# Shaping a nanobody against an excisionase family protein

A leucine near the end of a helix stood out at this binding site, surrounded in the starting model by side chains from a nanobody's loops and framework. It belonged to the target, an excisionase family DNA binding protein from Micromonosporaceae. All structures and binding effects described here were computed, and none was measured.

Target sequence: METQSQDFVYTVAEAARQLKIGRTAMYELVMSGQVRSVTIGRSRRVPAKCIAEYLTQLLEQPADVPAAA

Starting nanobody (VHH): QVQLQESGGGLVQAGGSLRLSCAGSGRTSSIAVRAWFRQAPGKEREFVSSIILIDGTTVYRDSVKGRFTIARDNAANAVYLQMNSLKPEDTAVYYCAALSLSSGKRYWGQGTQVTVSS

This is the structural model for those sequences.
């Protein structure tokens, strides 16, 4: 567990705004589990570290075909 | 389109330090993530560190935590990797990378060689 130097949590709307994507697109990422989230009472929050993990995973995915062809 | 260019690699003694730079140019406003990867000869490219540009959240490979620090300079459109306490196993070509969420495209630099001698 990383120390909480950036222990910020977002609402879904805030996360979407920070990533410059639509709210519906962000909600789909959260509900599908591609971006992990937490629920506090009836409110869903998206921790900054969970967004960072998701985005890092997108970079780590192998290209469909390495451009070396 | 985004172009990335690494610099700052070189030969250094074990225990030494280097600072890598990655300059970005082009349409960088849509970039959400900047990252460093490395690849040693005959091995697969591996993740080193990333930074989320909107809030500065960082992620590190476990083997580099405490030794490497990723940082950004938004005005210069650049990211840096400060590498301290270097070990021979850190020898690799280091690549910077960027992800645009608006296009889904990933961008890669051409790489800079880091060689750590004992």
């Amino acid at each position: 567990m990383e120390t909480q130097s950036q222990d910020f949590v977002y609402t879904v709307a805030e996360a979407a705004r920070q990533l410059k994507i639509g709210r519906t697109a962000m909600y789909e990422l959260v509900m599908s589990g591609q971006v992990r989230s937490v629920t506090i009472g009836r409110s869903r929050r998206v921790p900054a570290k969970c967004i960072a993990e998701y985005l890092t995973q997108l970079l780590e995915q192998p290209a469909d075909v390495p451009a070396a062809a | 389109q985004v172009q990335l260019q690494e610099s700052g690699g070189g030969l250094v003694q074990a225990g030494g330090s280097l600072r890598l730079s990655c300059a970005g140019s082009g349409r960088t406003s849509s970039i959400a993530v900047r990252a460093w990867f490395r690849q040693a000869p005959g091995k697969e490219r591996e993740f080193v560190s990333s930074i989320i540009l909107i809030d500065g959240t960082t992620v590190y490979r476990d083997s580099v935590k405490g030794r490497f620090t990723i940082a950004r300079d938004n005005a210069a459109n650049a990211v840096y990797l400060q590498m301290n306490s270097l070990k021979p196993e850190d020898t690799a070509v280091y690549y910077c990378a960027a992800l645009s969420l608006s296009s889904g495209k990933r961008y890669w630099g051409q790489g800079t060689q880091v060689t750590v001698s004992s």

Numbering runs sequentially along each chain, without an antibody scheme. The leucine was target Leu59, touched by binder Val33 in CDR1, Phe37 in the framework, and Leu99 and Arg106 in CDR3. The binder's CDR2 lay against target Gln6, Tyr10, Gln18, Ala52, Leu55 and Thr56. Each mutant was built on, and compared with, the working design, meaning the best one up to that point.

## 1. T57V

Binder Thr57, in CDR2, rested against target Gln6 and Ala52. Changing it to valine was predicted to be advantageous, and T57V entered the working design. The pose shifted, and Val57 kept both partners while adding target Ala48 and Lys49. Valine resembles threonine with a methyl in place of the hydroxyl, which probably suited these small helical side chains and the hydrocarbon stem of the lysine.

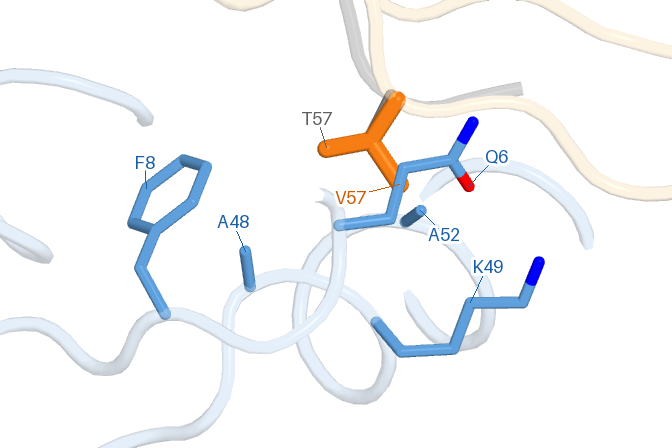
T57V beside target Gln6, Ala48, Lys49 and Ala52, with the old side chain gray, the new one orange and target residues blue. Here and below, any dashes link polar atoms that lie close in one sampled model; only those that persist from model to model count as bonds in the text.

## 2. S30H/D55L/V57F

In CDR2, Asp55 hydrogen-bonded to target Tyr10, and Val57 touched Gln6, Ala48, Lys49 and Ala52. CDR1 Ser30 had no consistent partner. This mutant was predicted to bind more weakly and was dropped. Binder Leu55 exchanged the hydrogen bond for contact with target Ile51, Phe57 lost Ala48, and His30 found no steady partner. Binder Ile54 also left target Gln18. Added bulk may have displaced CDR2, though no single mutation could be blamed.

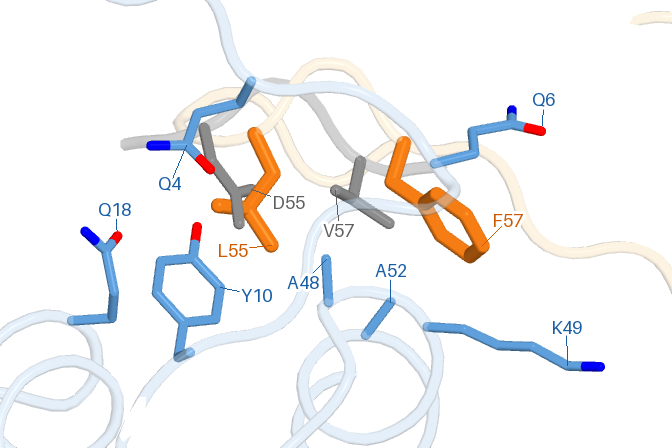
V57F and D55L near target Gln6, Tyr10, Ala48, Lys49 and Ala52.

## 3. S50Y/L99T

CDR2 Ser50 formed a hydrogen bond with target Thr56, while CDR3 Leu99 lay against target Leu58 and Leu59. The pair of mutations was predicted to be severely damaging and was discarded. No reliable binding pose emerged. Tyrosine may have been too large for the serine's place, or threonine too short and polar for the leucine patch.

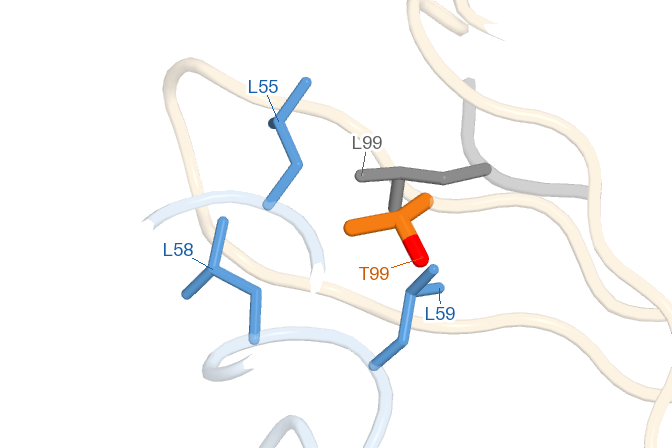
L99T with target Leu55, Leu58 and Leu59.

## 4. G56H/V59I/L99Q

In CDR2, Gly56 grazed target Gln6 and Val59 touched Ala52, while CDR3 Leu99 covered Leu58 and Leu59. This mutant was predicted to bind far more weakly, so the working design stood. Its placement was too uncertain to assign contacts. A polar amide facing leucines was a plausible cause, although losing the flexible glycine or enlarging Val59 could also have mattered.

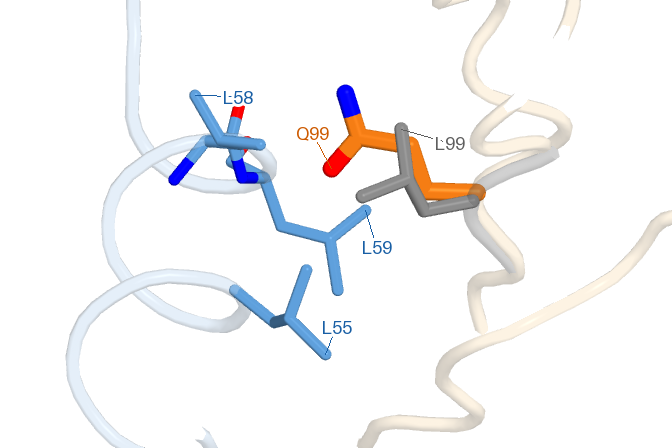
L99Q near target Leu55, Leu58 and Leu59, with the mutant superimposed on the earlier design's pose.

## 5. L101I

CDR3 Leu101 contacted target Leu19 and Leu55. Isoleucine was predicted to be tolerated, with no clear gain, and was not adopted. In a shifted pose it added target Ile21 and a backbone hydrogen bond with Ala68, and CDR1 reached Leu19 and Lys20. Meanwhile, binder Phe47 left target Thr56 and Glu60, and Ser50 lost its bond to Thr56. Gains on one side apparently offset losses on the other.

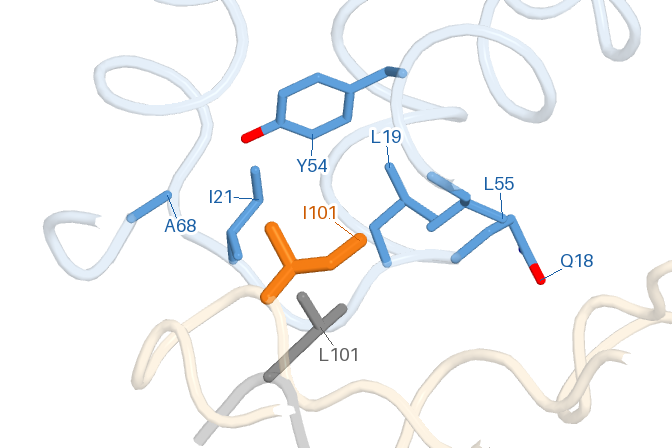
L101I among target Leu19, Ile21, Leu55 and Ala68.

## 6. L99F

Here the only change was at CDR3 Leu99, the partner of target Leu58 and Leu59. Phenylalanine was predicted to be damaging, and leucine stayed. The ring touched both leucines and also target Val65, but the pose moved. Since a hydrophobic replacement fared worse even with an added partner, this position probably depended on shape as well as nonpolar character.

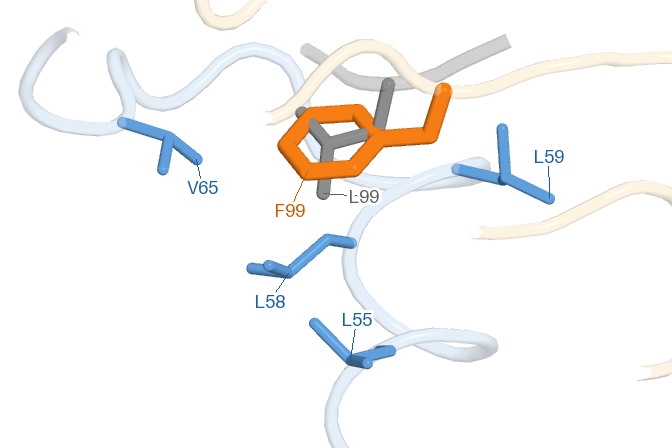
L99F beside target Leu55, Leu58, Leu59 and Val65.

## 7. A97G

Ala97, at the base of CDR3, only brushed target Leu59. Removing its methyl group left predicted binding essentially unchanged, and the alanine was retained. Gly97 remained peripheral, while binder Trp108 gained contact with target Leu59 and Ile54 lost Gln18. The methyl seemed to contribute little.

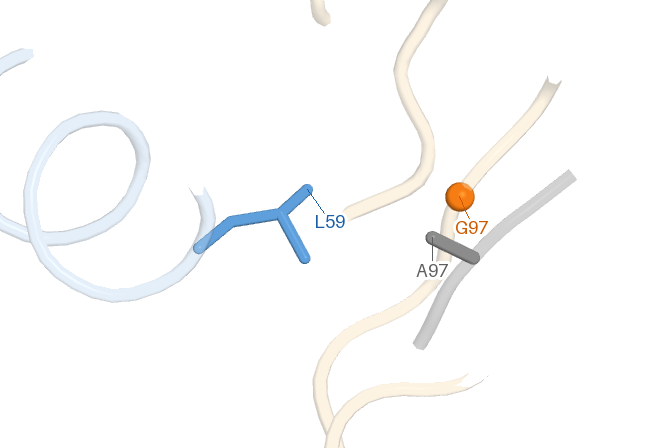
A97G next to target Leu59.

## 8. V57D/V59L/A98F

CDR2 Val57 met target Gln6, Ala48, Lys49 and Ala52, and Val59 shared Ala52. CDR3 Ala98 had only marginal contact with target Leu59. Together, the three mutations were predicted to be highly damaging and were rejected. The complex could not be modelled with confidence. Aspartate may have buried a charge against the alanines, and either enlarged side chain could have caused crowding.

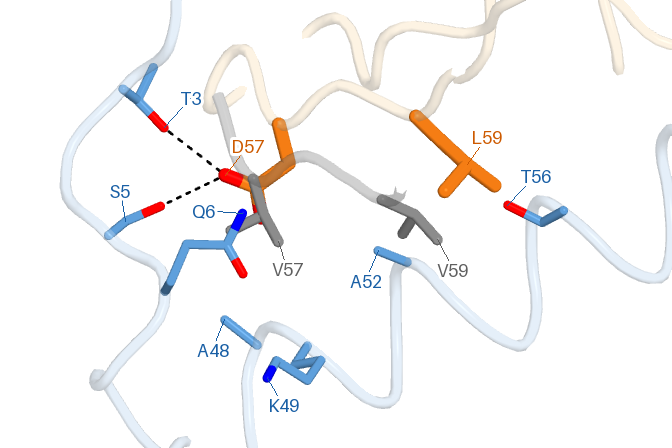
V57D and V59L near target Gln6, Ala48, Lys49, Ala52 and Thr56.

## 9. I54H/D55W/L101F

In CDR2, Ile54 touched target Gln18 and Asp55 bonded to Tyr10. CDR3 Leu101 lay on target Leu19 and Leu55. With rings at all three positions, the nanobody was predicted to bind more weakly, and none was kept.

His54 and Trp55 both hydrogen-bonded to target Gln18, and Trp55 also touched Tyr10, Ala48 and Ile51. Phe101 extended its reach to target Ile21, Leu29, Tyr54 and Leu58, but binder Val57 lost Gln6 and Lys49. The broader contacts did not explain the result, though fitting the rings may have strained the loops.

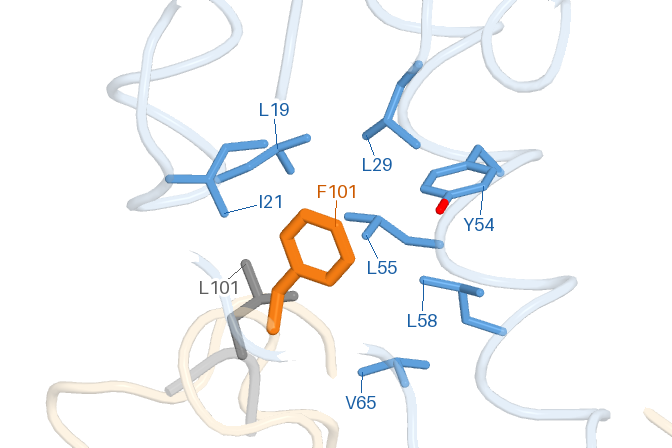
L101F among target Leu19, Ile21, Leu29, Tyr54, Leu55 and Leu58.

## 10. A32V/R106K

CDR1 Ala32 lacked a steady partner. CDR3 Arg106 hydrogen-bonded to the backbone of target Leu58 and touched Leu59 and Ala63. The double mutant was predicted to bind more tightly and became the working design.

In the shifted pose, Val32 met target Leu19, Lys20 and Leu55. Lys106 bonded to the backbone of Leu58, Gln61 and Ala63, where the target helix ends and exposed carbonyls can welcome a positive charge. Binder Leu101 reached Ile21, and Leu101 and Gly104 formed backbone bonds with target Ala68 and Val65, respectively. These gains plausibly outweighed Val57's loss of Ala48 and Lys49, but the credit could not be divided between the mutations.

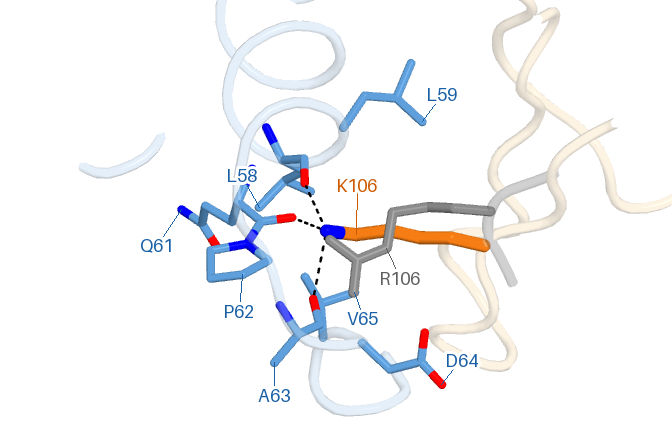
R106K beside target Leu58, Leu59, Gln61 and Ala63.

## 11. I52F/I54L

Within CDR2, Ile52 contacted target Ala52 and Leu55, and Ile54 contacted Gln18. The combination was predicted to be damaging, so both isoleucines remained. Phe52 kept target Leu55 but exchanged Ala52 for Gln18, Leu19 and Ile51, while Leu54 added Lys20. The ring may have been too large to sit over the alanine, although its effect was not isolated.

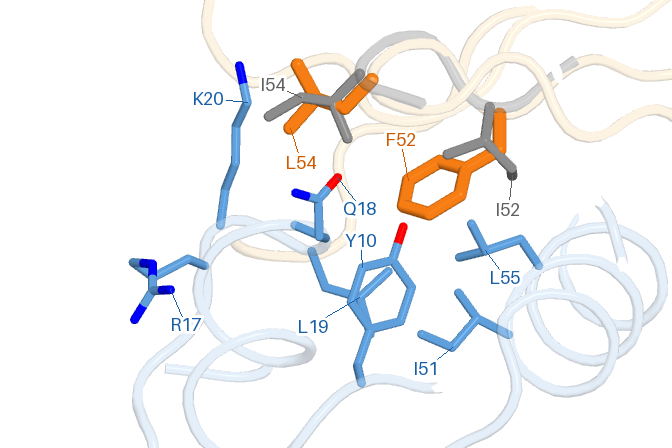
I52F and I54L near target Gln18, Leu19, Lys20, Ile51 and Leu55.

## 12. G104R/K105R/K106E

In CDR3, Gly104 shared a backbone bond with target Val65, Lys105 skimmed Asp64, and Lys106 bonded to the backbone of Leu58, Gln61 and Ala63. The mutant was predicted to bind more weakly and was set aside. Glu106 kept only its contact with target Leu59, Arg104 had no steady partner, and Arg105 grazed Ala68 and Ala69. Binder Leu101 lost its bond to Ala68, and Val33 left Leu59. A carboxylate cannot donate hydrogen bonds to carbonyls, which probably contributed, as might losing the glycine.

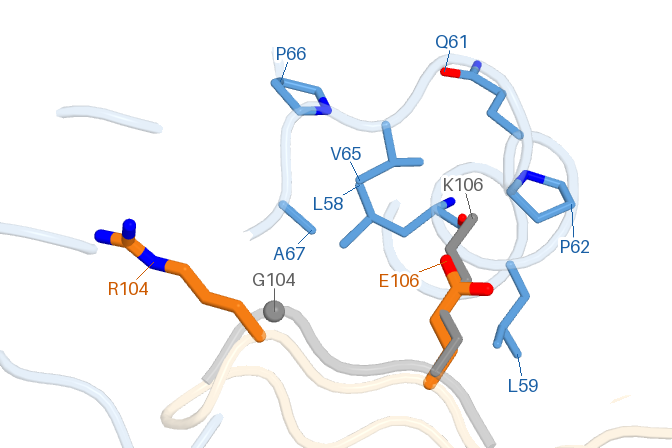
K106E and G104R near target Leu58, Leu59, Gln61 and Val65.

## 13. V57S/T58Y/S102Y

By this stage, CDR2 Val57 touched target Gln6 and Phe8, and Thr58 had a backbone hydrogen bond to Gln6. CDR3 Ser102 bonded backbone to backbone with Ala68. Replacing all three was predicted to be damaging, and the working design was unchanged. Ser57 touched target Ser5 and bonded to the Gln6 backbone, Tyr58 bonded to Gln4, and Tyr102 merely brushed Lys20. New polar bonds near the target's N terminus perhaps failed to repay the lost packing and the lost bond to Ala68.

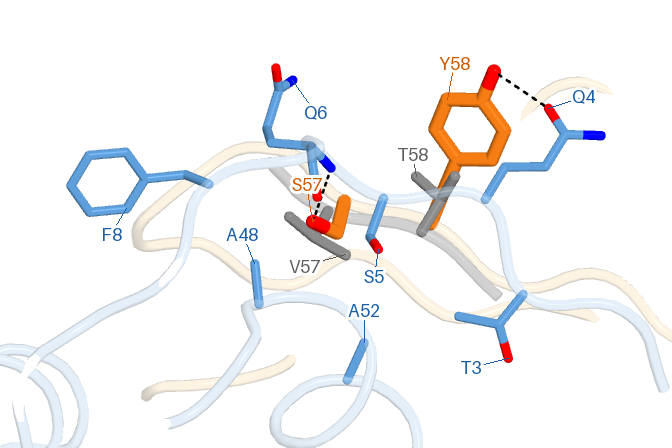
V57S and T58Y near target Gln4, Ser5, Gln6 and Phe8.

## 14. I52V

CDR2 Ile52 sat against target Ala52 and Leu55. Shortening it by one carbon was predicted to be advantageous, and the valine was carried forward. Val52 touched only Ala52 in this model, but binder Val57 regained target Ala48, Lys49 and Ala52. The smaller side chain probably let CDR2 settle closer to the helix, consistent with the earlier result for the phenylalanine-containing pair.

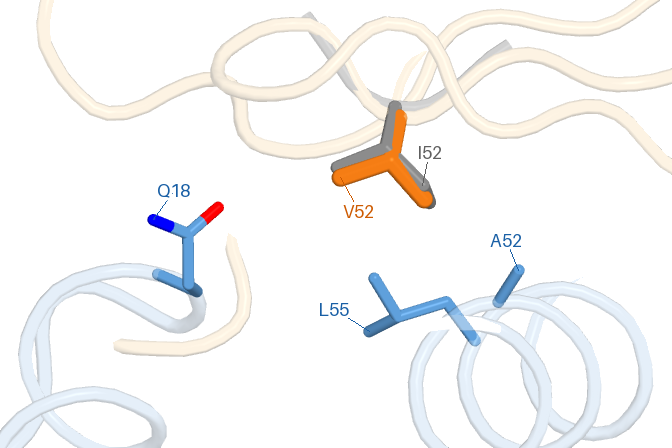
I52V beside target Gln18, Ala52 and Leu55.

## 15. S29D

CDR1 Ser29 used its backbone to hydrogen-bond with target Lys20. Aspartate was predicted to be tolerated without real benefit, so serine stayed. The same bond persisted and no salt bridge appeared, suggesting that the main chain mattered more here than the side chain.

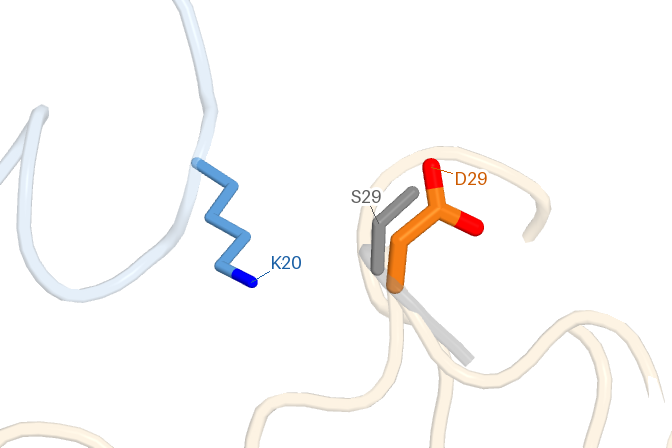
S29D next to target Lys20.

## 16. S102A/S103Y

CDR3 Ser102 made a backbone bond with target Ala68, and Ser103 lightly touched Val65 and Ala67. The two mutations were predicted to be about neutral and were not retained. Ala102 lost the bond and only grazed target Lys20, Ala67 and Ala68, while Tyr103 brushed Ala67. This part of the loop seemed permissive, and that particular bond dispensable.

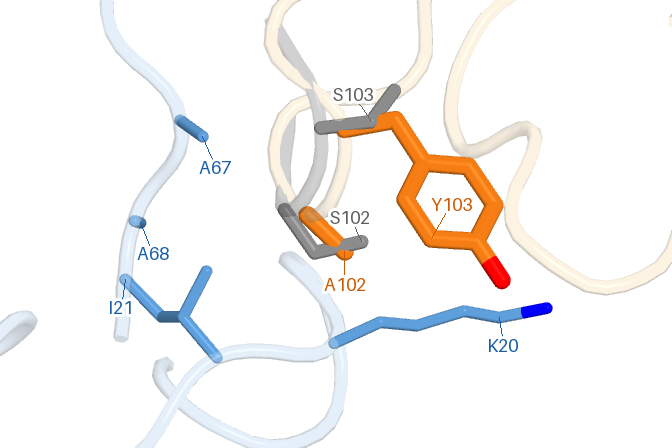
S102A and S103Y near target Lys20, Ala67 and Ala68.

## 17. S30D/S50Y/L101G

CDR1 Ser30 skimmed target Lys20, and CDR2 Ser50 bonded to Thr56. CDR3 Leu101 touched Leu19, Ile21 and Tyr54 and had a backbone bond with Ala68. This mutant was predicted to bind much more weakly and was abandoned. No trustworthy pose was found, as with the earlier mutant containing S50Y. Crowding by the tyrosine was therefore suspect, but glycine also removed the side chain that had covered a hydrophobic patch.

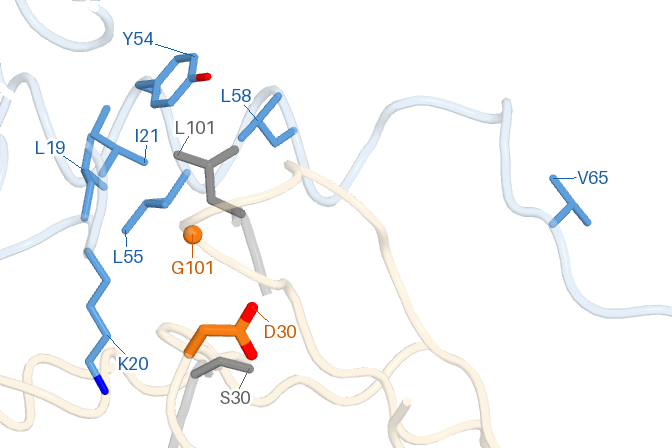
L101G and S30D near target Leu19, Lys20, Ile21 and Tyr54.

## 18. S29Y/D55S/L101V

CDR1 Ser29 bonded through its backbone to target Lys20, and CDR2 Asp55 bonded to Tyr10. CDR3 Leu101 contacted Leu19, Ile21, Tyr54 and the Ala68 backbone. The triple mutant was predicted to bind more tightly and replaced the working design.

Tyr29 preserved the bond to Lys20, while Ser55 gave up Tyr10 and touched target Gln4. Val101 kept its partners except Tyr54, and binder Val57 lost Lys49 and Ala52. These contacts offered no clear explanation for the gain, and no mutation was tested alone.

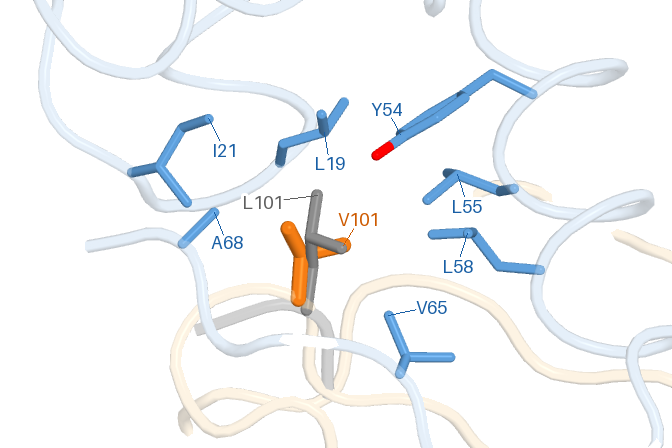
L101V among target Leu19, Ile21, Tyr54 and Ala68.

## What the predictions favor at this site

The best design overall was mutant 18, carrying S29Y/A32V/I52V/D55S/T57V/L101V/R106K. It was predicted to bind far more tightly than the starting nanobody, with a confidently modelled interface.

Final sequence: QVQLQESGGGLVQAGGSLRLSCAGSGRTYSIVVRAWFRQAPGKEREFVSSIVLISGVTVYRDSVKGRFTIARDNAANAVYLQMNSLKPEDTAVYYCAALSVSSGKKYWGQGTQVTVSS

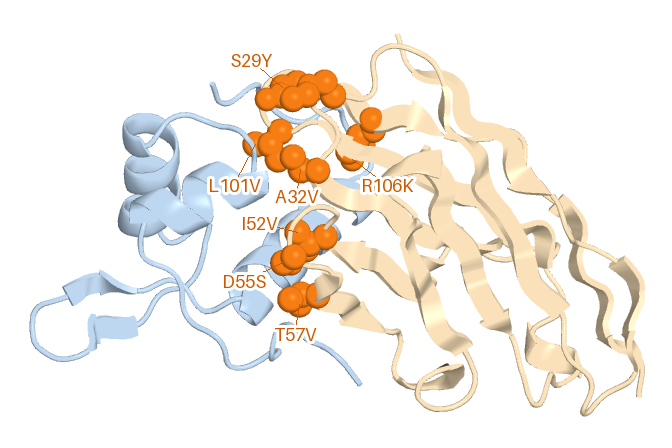
The final complex, with the target pale blue, the binder pale orange and side chains differing from the start shown as orange spheres.

The predictions favored nonpolar cover for the target helix bearing Leu55, Leu58 and Leu59, supplied by binder Val33, Phe37, Phe47 and Leu99. Leucine was preferred to phenylalanine at binder position 99. Compact aliphatic side chains suited the flanks. Val52, Val57 and Val59 lay along target Ala48, Ala52 and Leu55, while Val32 and Val101 covered the region of Leu19 and Ile21. Of the adopted mutations, only T57V and I52V showed a predicted benefit in isolation.

The favored polar contacts included small Ser50 against target Thr56 and a positive hydrogen-bond donor, Lys106, at the end of the helix. Main-chain bonds tied binder Tyr29, Val101 and Gly104 to target Lys20, Ala68 and Val65, respectively, and Thr58 bonded to Gln6 and Lys49. The side-chain bond to target Tyr10 was not essential.

Although the evidence came largely from combined mutations, the predictions argued against large rings at binder positions 50, 52, 55 and 57, polar side chains at 57 and 99, glycine or phenylalanine at 101, and a negative charge at 106. Overall, they favored modest side chains that fitted closely over larger ones that merely touched more of the target.